# Side-chain changes in a minibinder against a response regulatory domain-containing protein

Target, a response regulatory domain-containing protein: MTATGLSGRSVFLVEDEVMIRMMVADMLEELGYRVAAEAGDINEAMRLAQSTEFDLAILDVNVNGKVISPVADVIMAKGCPFIFATGYGSSGLPEQYRDRPALQKPFQLDALSRTIEAALRGG

Starting minibinder: ESIAERLMKLYLRRLENAKDLEEIEMYYNILKFFHINYAKSPEEYKKYKKYIKEAEKIVKRKLQ

Here is the predicted structure of the unmutated complex.
Amino acid sequence: MTATGLSGRSVFLVEDEVMIRMMVADMLEELGYRVAAEAGDINEAMRLAQSTEFDLAILDVNVNGKVISPVADVIMAKGCPFIFATGYGSSGLPEQYRDRPALQKPFQLDALSRTIEAALRGG
Amino acid sequence: ESIAERLMKLYLRRLENAKDLEEIEMYYNILKFFHINYAKSPEEYKKYKKYIKEAEKIVKRKLQ
């Protein structure tokens, strides 16, 4: 059993690049989280955001050139915490979410862990 | 053993079990990515280089 009760929590992951999505999913599992669902495009992400139960979401800011805001809006409406992932040279967060936690890719493992823990406590 | 090292060992196992060129290329590239990005000291860099050498042997055998 995890010391804080945060390990074992489930994560919804939205990332369009297959290699990065696999690496992040594996990192999450090594940190003790369960990956509840993964999406590689906006339409799949919208469907899964509505149909999947999860404790936290990790959302790439841009998915195949489309802004993640509609998916973030759905997750916000559910009352579920989420953090953003930003790529090299990517634009900042969507305007209405500019104060949300964000991680720059490629993730440092300790930064990923700390950011998830903070989001789950504050969320 | 660090999380990065555990993941590299996982990717070596997945590379060993890879069934097609797409999987071989993906796991090899992940291993190289980890060596470049997650070796935090000269000692870790040398250690992870051994994993890369093992990966190269696996790729050579599978592509033969």
């Amino acid at each position: 059993m995890t010391a804080t009760g945060l390990s074992g929590r489930s994560v919804f992951l939205v990332e369009d690049e297959v290699m990065i999505r696999m690496m992040v999913a594996d990192m999450l599992e090594e940190l003790g989280y369960r990956v509840a669902a993964e999406a590689g495009d906006i339409n799949e992400a919208m469907r899964l955001a509505q149909s999947t139960e999860f404790d936290l979401a990790i959302l790439d800011v841009n998915v195949n050139g489309k802004v993640i805001s509609p998916v973030a809006d759905v997750i916000m409406a559910k009352g579920c915490p989420f953090i953003f992932a930003t790529g090299y040279g990517s634009s900042g967060l969507p305007e209405q979410y500019r104060d949300r936690p964000a991680l720059q890719k490629p993730f440092q493992l300790d930064a990923l862990s700390r950011t998830i823990e903070a989001a789950l406590r504050g969320g | 053993e660090s999380i990065a090292e555990r993941l590299m060992k996982l990717y070596l196992r997945r590379l060993e079990n890879a069934k097609d060129l797409e999987e071989i290329e993906m796991y090899y590239n992940i291993l190289k990515f980890f060596h470049i990005n997650y070796a935090k000291s000269p000692e870790e860099y040398k250690k992870y280089k051994k994993y890369i050498k093992e990966a190269e042997k696996i790729v050579k055998r599978k592509l033969q």

All structures and outcomes described here are computational predictions, assessed at the binding interface rather than measured.

## Helix 1 and its neighbours on helix 2

Predicted affinity for the target after R6H is greatly reduced. On binder helix 1, R6 forms a salt bridge with target E30. Histidine still touches and hydrogen-bonds to E30, but it is shorter and mostly uncharged, so the lost charge pairing probably explains the drop.

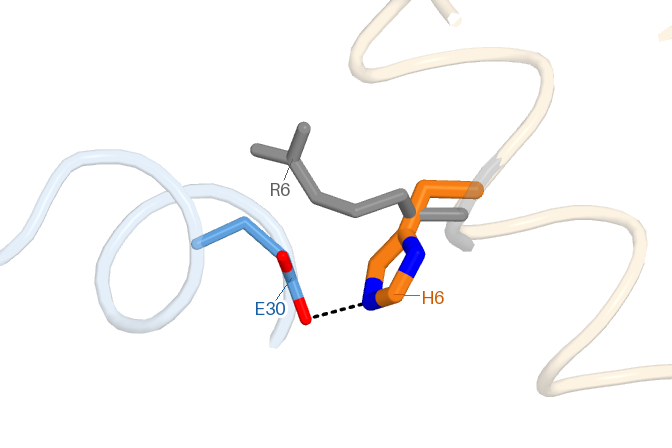
R6H beside target E30, with the old side chain in gray, the new one in orange and target residues in blue. Only one of the repeated predictions is pictured each time, with dashes for its possible hydrogen bonds; the text counts only contacts that most of the models share.

With L7Y+F33W, modelled binding deteriorates sharply. Binder L7 lies against target D26, M27 and E30, while F33, on helix 2, meets target M23 and P106. The candidate cannot be placed reliably. Either larger ring may crowd the interface, but their effects cannot be separated.

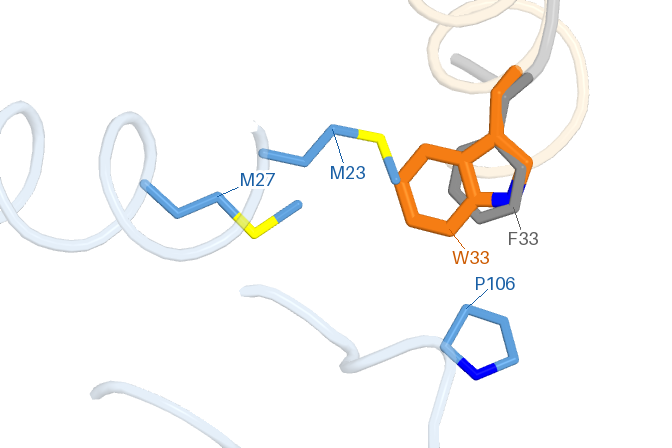
F33W, overlaid on the earlier design's pose, with target M23, M27 and P106.

Carrying A4M+F34E, the binder is predicted to bind far worse than the best design so far, still the starting sequence. Binder A4 only grazes target L109, whereas F34 covers target M23 and M27. The new arrangement is uncertain. A charge against those methionines is a plausible cost, although A4M may contribute.

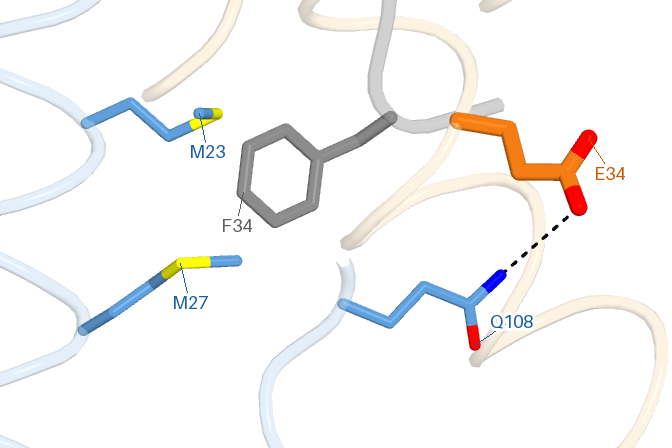
F34E with target M23, M27 and Q108.

Per the model, L10F probably impairs recognition of the target severely. Binder L10 makes only marginal contact with target D26, and the candidate has no dependable docked position. That faint contact does not explain the loss, though a rigid ring might disturb its neighbours.

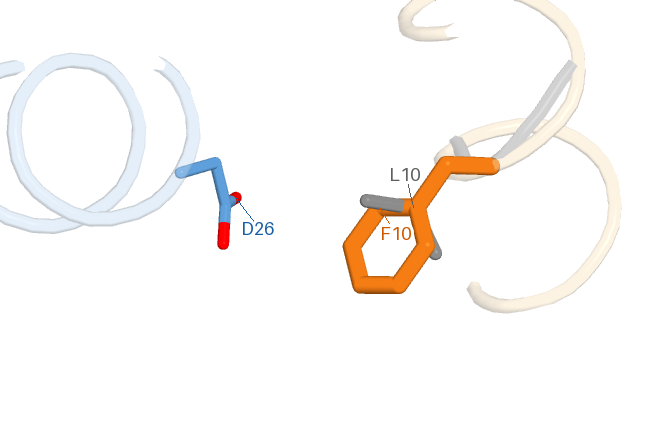
L10F, overlaid on the earlier design's pose, with target D26.

Computed affinity after L7A falls steeply, and the binder's placement becomes uncertain. Alanine probably cannot fill the space that leucine occupies against target D26, M27 and E30. This single change points to L7 as an important support of the interface.

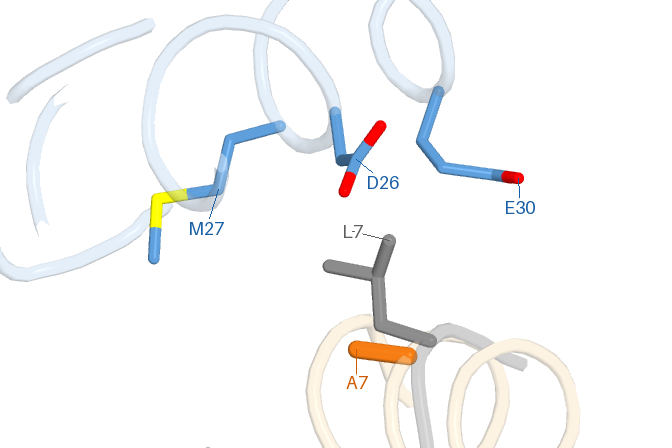
L7A, overlaid on the earlier design's pose, with target D26, M27 and E30.

For R14Q+M26G, the prediction is much weaker binding. Binder R14 forms a salt bridge with target D26, and binder M26 rests on target M22. No trustworthy complex emerges. Glutamine removes the charge, while glycine removes a nonpolar side chain and may loosen helix 2, so either could be responsible.

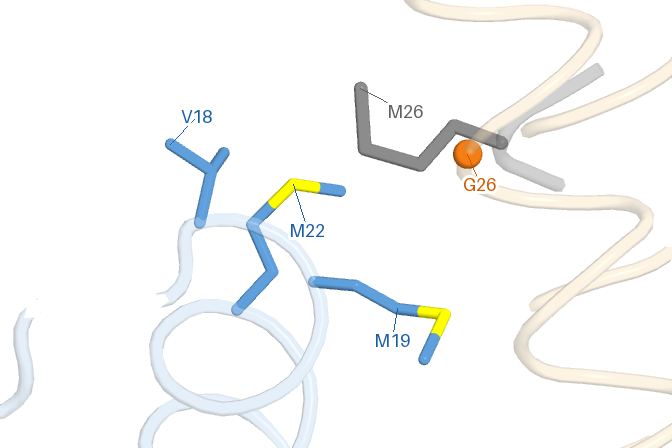
M26G with target V18, M19 and M22.

## Helix 2 over the methionine patch

Carrying I30M, the binder is expected to bind worse than the best design so far. Binder I30 sits on target M19 and M23. Methionine keeps both and reaches target M22, while binder L10 gains contact with target D26 and binder Y38 with target P106. These additions do not explain the decline, but the longer side chain may fit less comfortably.

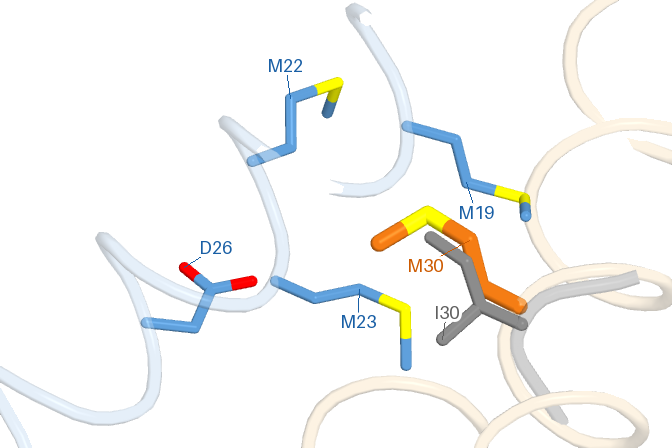
I30M with target M19, M22, M23 and D26.

In the model, N29G+F33Y probably impairs recognition. Binder position 29 only brushes target M19 before and after, and tyrosine retains the contacts of F33 with target M23 and P106. The contacts therefore offer no explanation. Glycine may destabilize the helix, but neither change is tested alone.

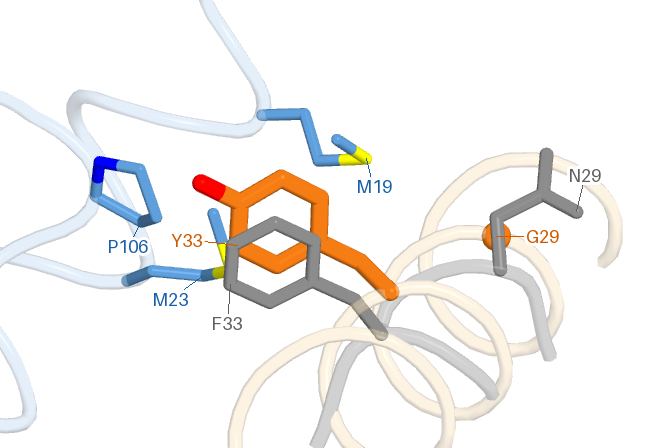
N29G+F33Y with target M19, M23 and P106.

## The hydrogen-bonding side chains

Predicted affinity after L10H+Y38F is much lower, with no reliable placement. Binder Y38 lies against target M27 and L109 and hydrogen-bonds to the backbone of target F107. Phenylalanine lacks the hydroxyl for that bond. However, histidine also replaces binder L10 near target D26, a position already sensitive to a ring, so the cause remains open.

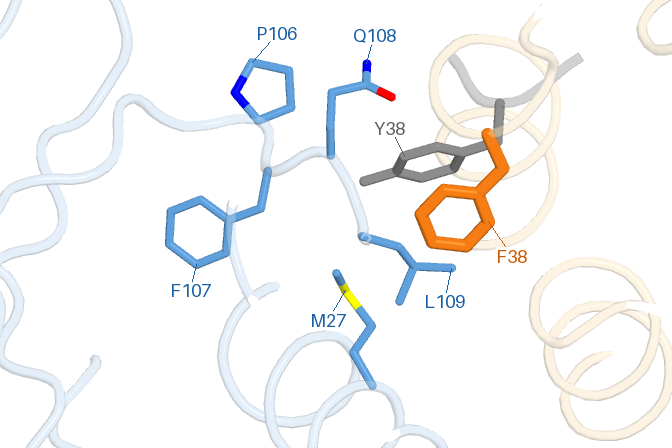
Y38F with target M27, P106, F107, Q108 and L109.

With Y11R+R14F, computed binding deteriorates markedly. Both original binder residues engage target D26, Y11 through a hydrogen bond and close contact, R14 through a salt bridge. The new pose is unresolved. Moving the positive charge about one helical turn apparently fails to replace this arrangement, and phenylalanine offers the carboxylate no polar partner.

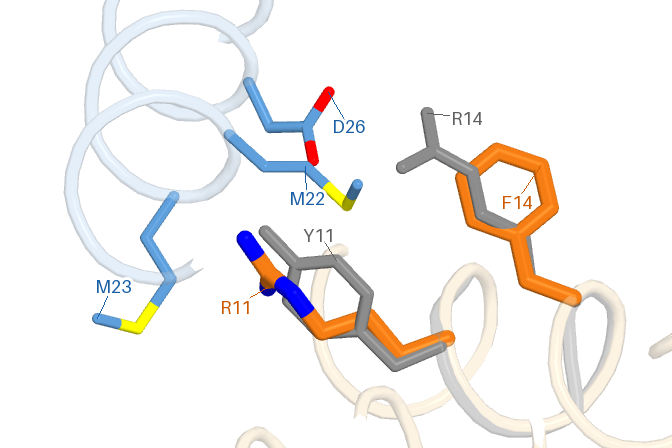
Y11R+R14F, overlaid on the earlier design's pose, with target M22, M23 and D26.

## The nonpolar centre and its rim

Carrying F34L, the binder is predicted to bind better, and this candidate becomes the best design so far. Leucine keeps the contact of F34 with target M23 but gives up target M27. Meanwhile, binder L10 settles against target D26, and binder Y11 hydrogen-bonds to the backbone of target M22. The smaller, still nonpolar side chain may let helix 1 seat more closely.

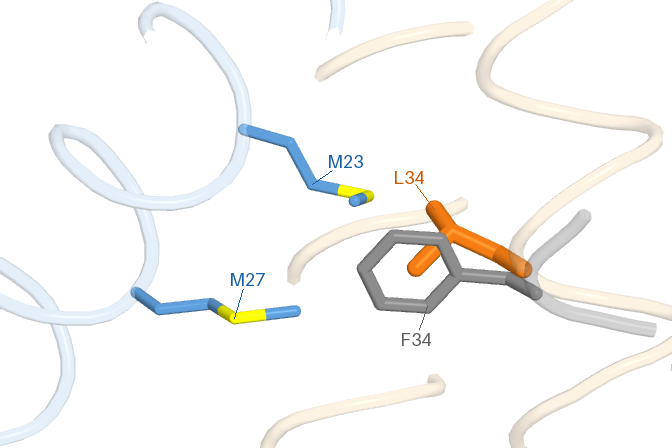
F34L with target M23 and M27.

Per the model, adding A4I+M26L probably enhances recognition, and both changes are carried forward with F34L. Isoleucine turns the glancing contact of A4 with target L109 into a full one, and binder L26 touches target M19 as well as M22. Binder I30 also gains target M22, while binder Y38 loses target L109. Better nonpolar coverage may explain the gain, which cannot be assigned to either change alone.

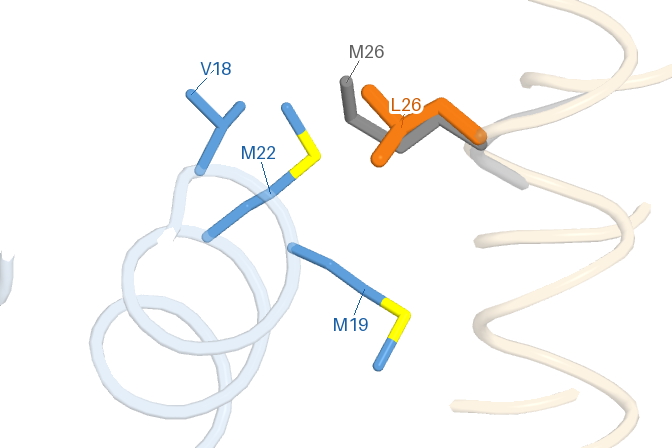
M26L with target V18, M19 and M22.

Modelled affinity after I30F is greatly reduced relative to the best design so far. Phenylalanine meets target M19, M22 and M23, just as isoleucine does. However, binder L26 loses target M19 and binder Y27 loses target M22, suggesting that the ring pushes its neighbours away. Together with I30M, this suggests limited room here.

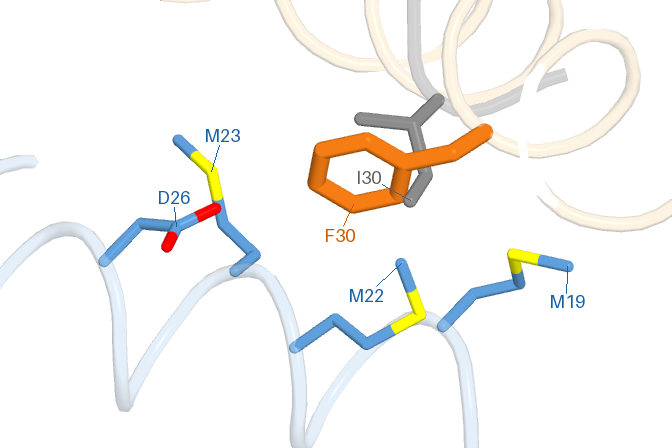
I30F with target M19, M22, M23 and D26.

For F33D, predicted binding again deteriorates sharply. In the best design so far, binder F33 spans target M19, I20, M23 and P106. Aspartate retains only M19 and M23. It probably costs both nonpolar coverage and the energy needed to strip water from a charge beside methionines.

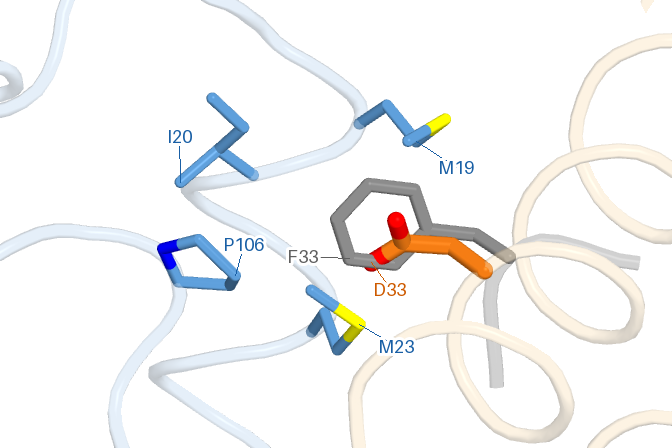
F33D with target M19, I20, M23 and P106.

Carrying L7T+Y27M, the binder is expected to bind far worse than the best design so far, and its position is uncertain. Binder L7 normally meets target D26, M27 and E30, and binder Y27 leans on target M22. Short, polar threonine may underfill the leucine site, consistent with L7A, although losing the tyrosine ring could also matter.

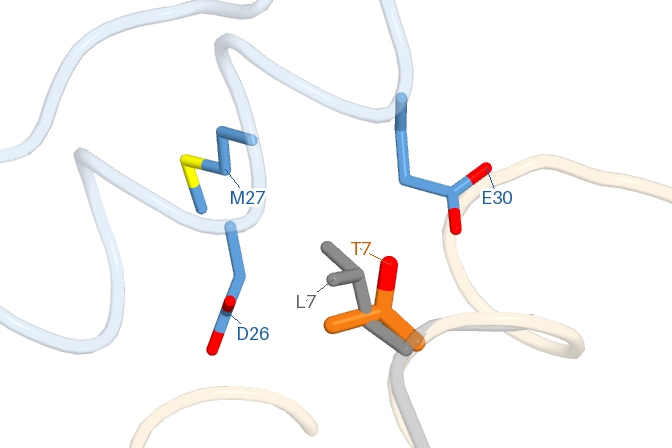
L7T, overlaid on the earlier design's pose, with target D26, M27 and E30.

According to the model, I30A+F33Y probably enhances recognition, and both changes are kept. Alanine retains target M19 and M23 but releases M22, while tyrosine preserves the contacts of F33 with target M19, I20, M23 and P106. Binder Y11 gains target M23, and binder L10 loses target D26. Relief of crowding would fit the methionine and phenylalanine results at position 30, but the separate contributions of this pair are unknown.

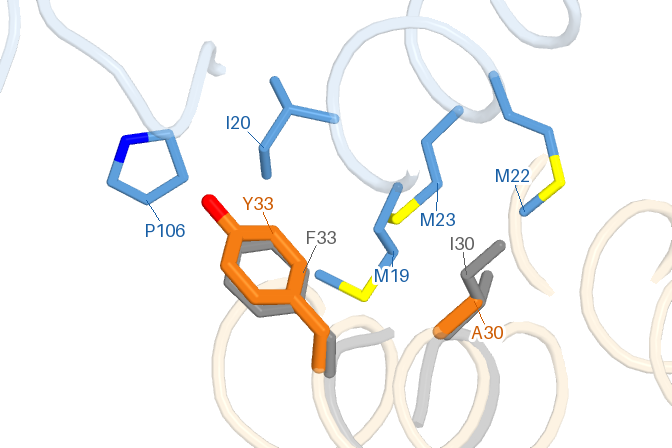
I30A+F33Y with target M19, I20, M22, M23 and P106.

## The interface as a whole

The best design overall carries A4I+M26L+I30A+F33Y+F34L. It has a confidently modelled interface and is predicted to bind far better than the starting design.

Final minibinder: ESIIERLMKLYLRRLENAKDLEEIELYYNALKYLHINYAKSPEEYKKYKKYIKEAEKIVKRKLQ

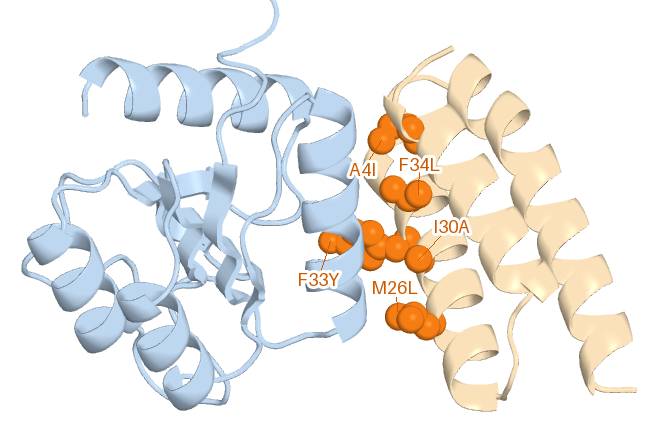
The final complex, with the target in pale blue, the binder in pale orange and side chains that differ from the start as orange spheres.

The predictions favor a binder that pairs the target's acidic residues with suitable polar partners and covers its methionine-rich surface without crowding it. On helix 1, this means R6 against target E30, Y11 and R14 against target D26, and leucine at positions 7 and 10. Binder I3 lies against target E30, L31 and L109, and I4 adds contact with L109.

On helix 2, they favor leucine at 34 and an aromatic ring at 33 spanning target M19, I20, M23 and P106. Leucine at 26 and alanine at 30 also suit the methionine patch, though each is supported only as part of a pair. Binder Y27 stays against target M22, and Y38 keeps its hydrogen bond to the backbone of target F107.

The predictions argue against losing the R6 salt bridge, shrinking L7, placing a ring at 10, enlarging residue 30 or putting acidic side chains against the methionines. Glycine in helix 2 is also suspect, though it appears only alongside other changes. On this surface, a comfortable fit seems to matter more than touching additional residues.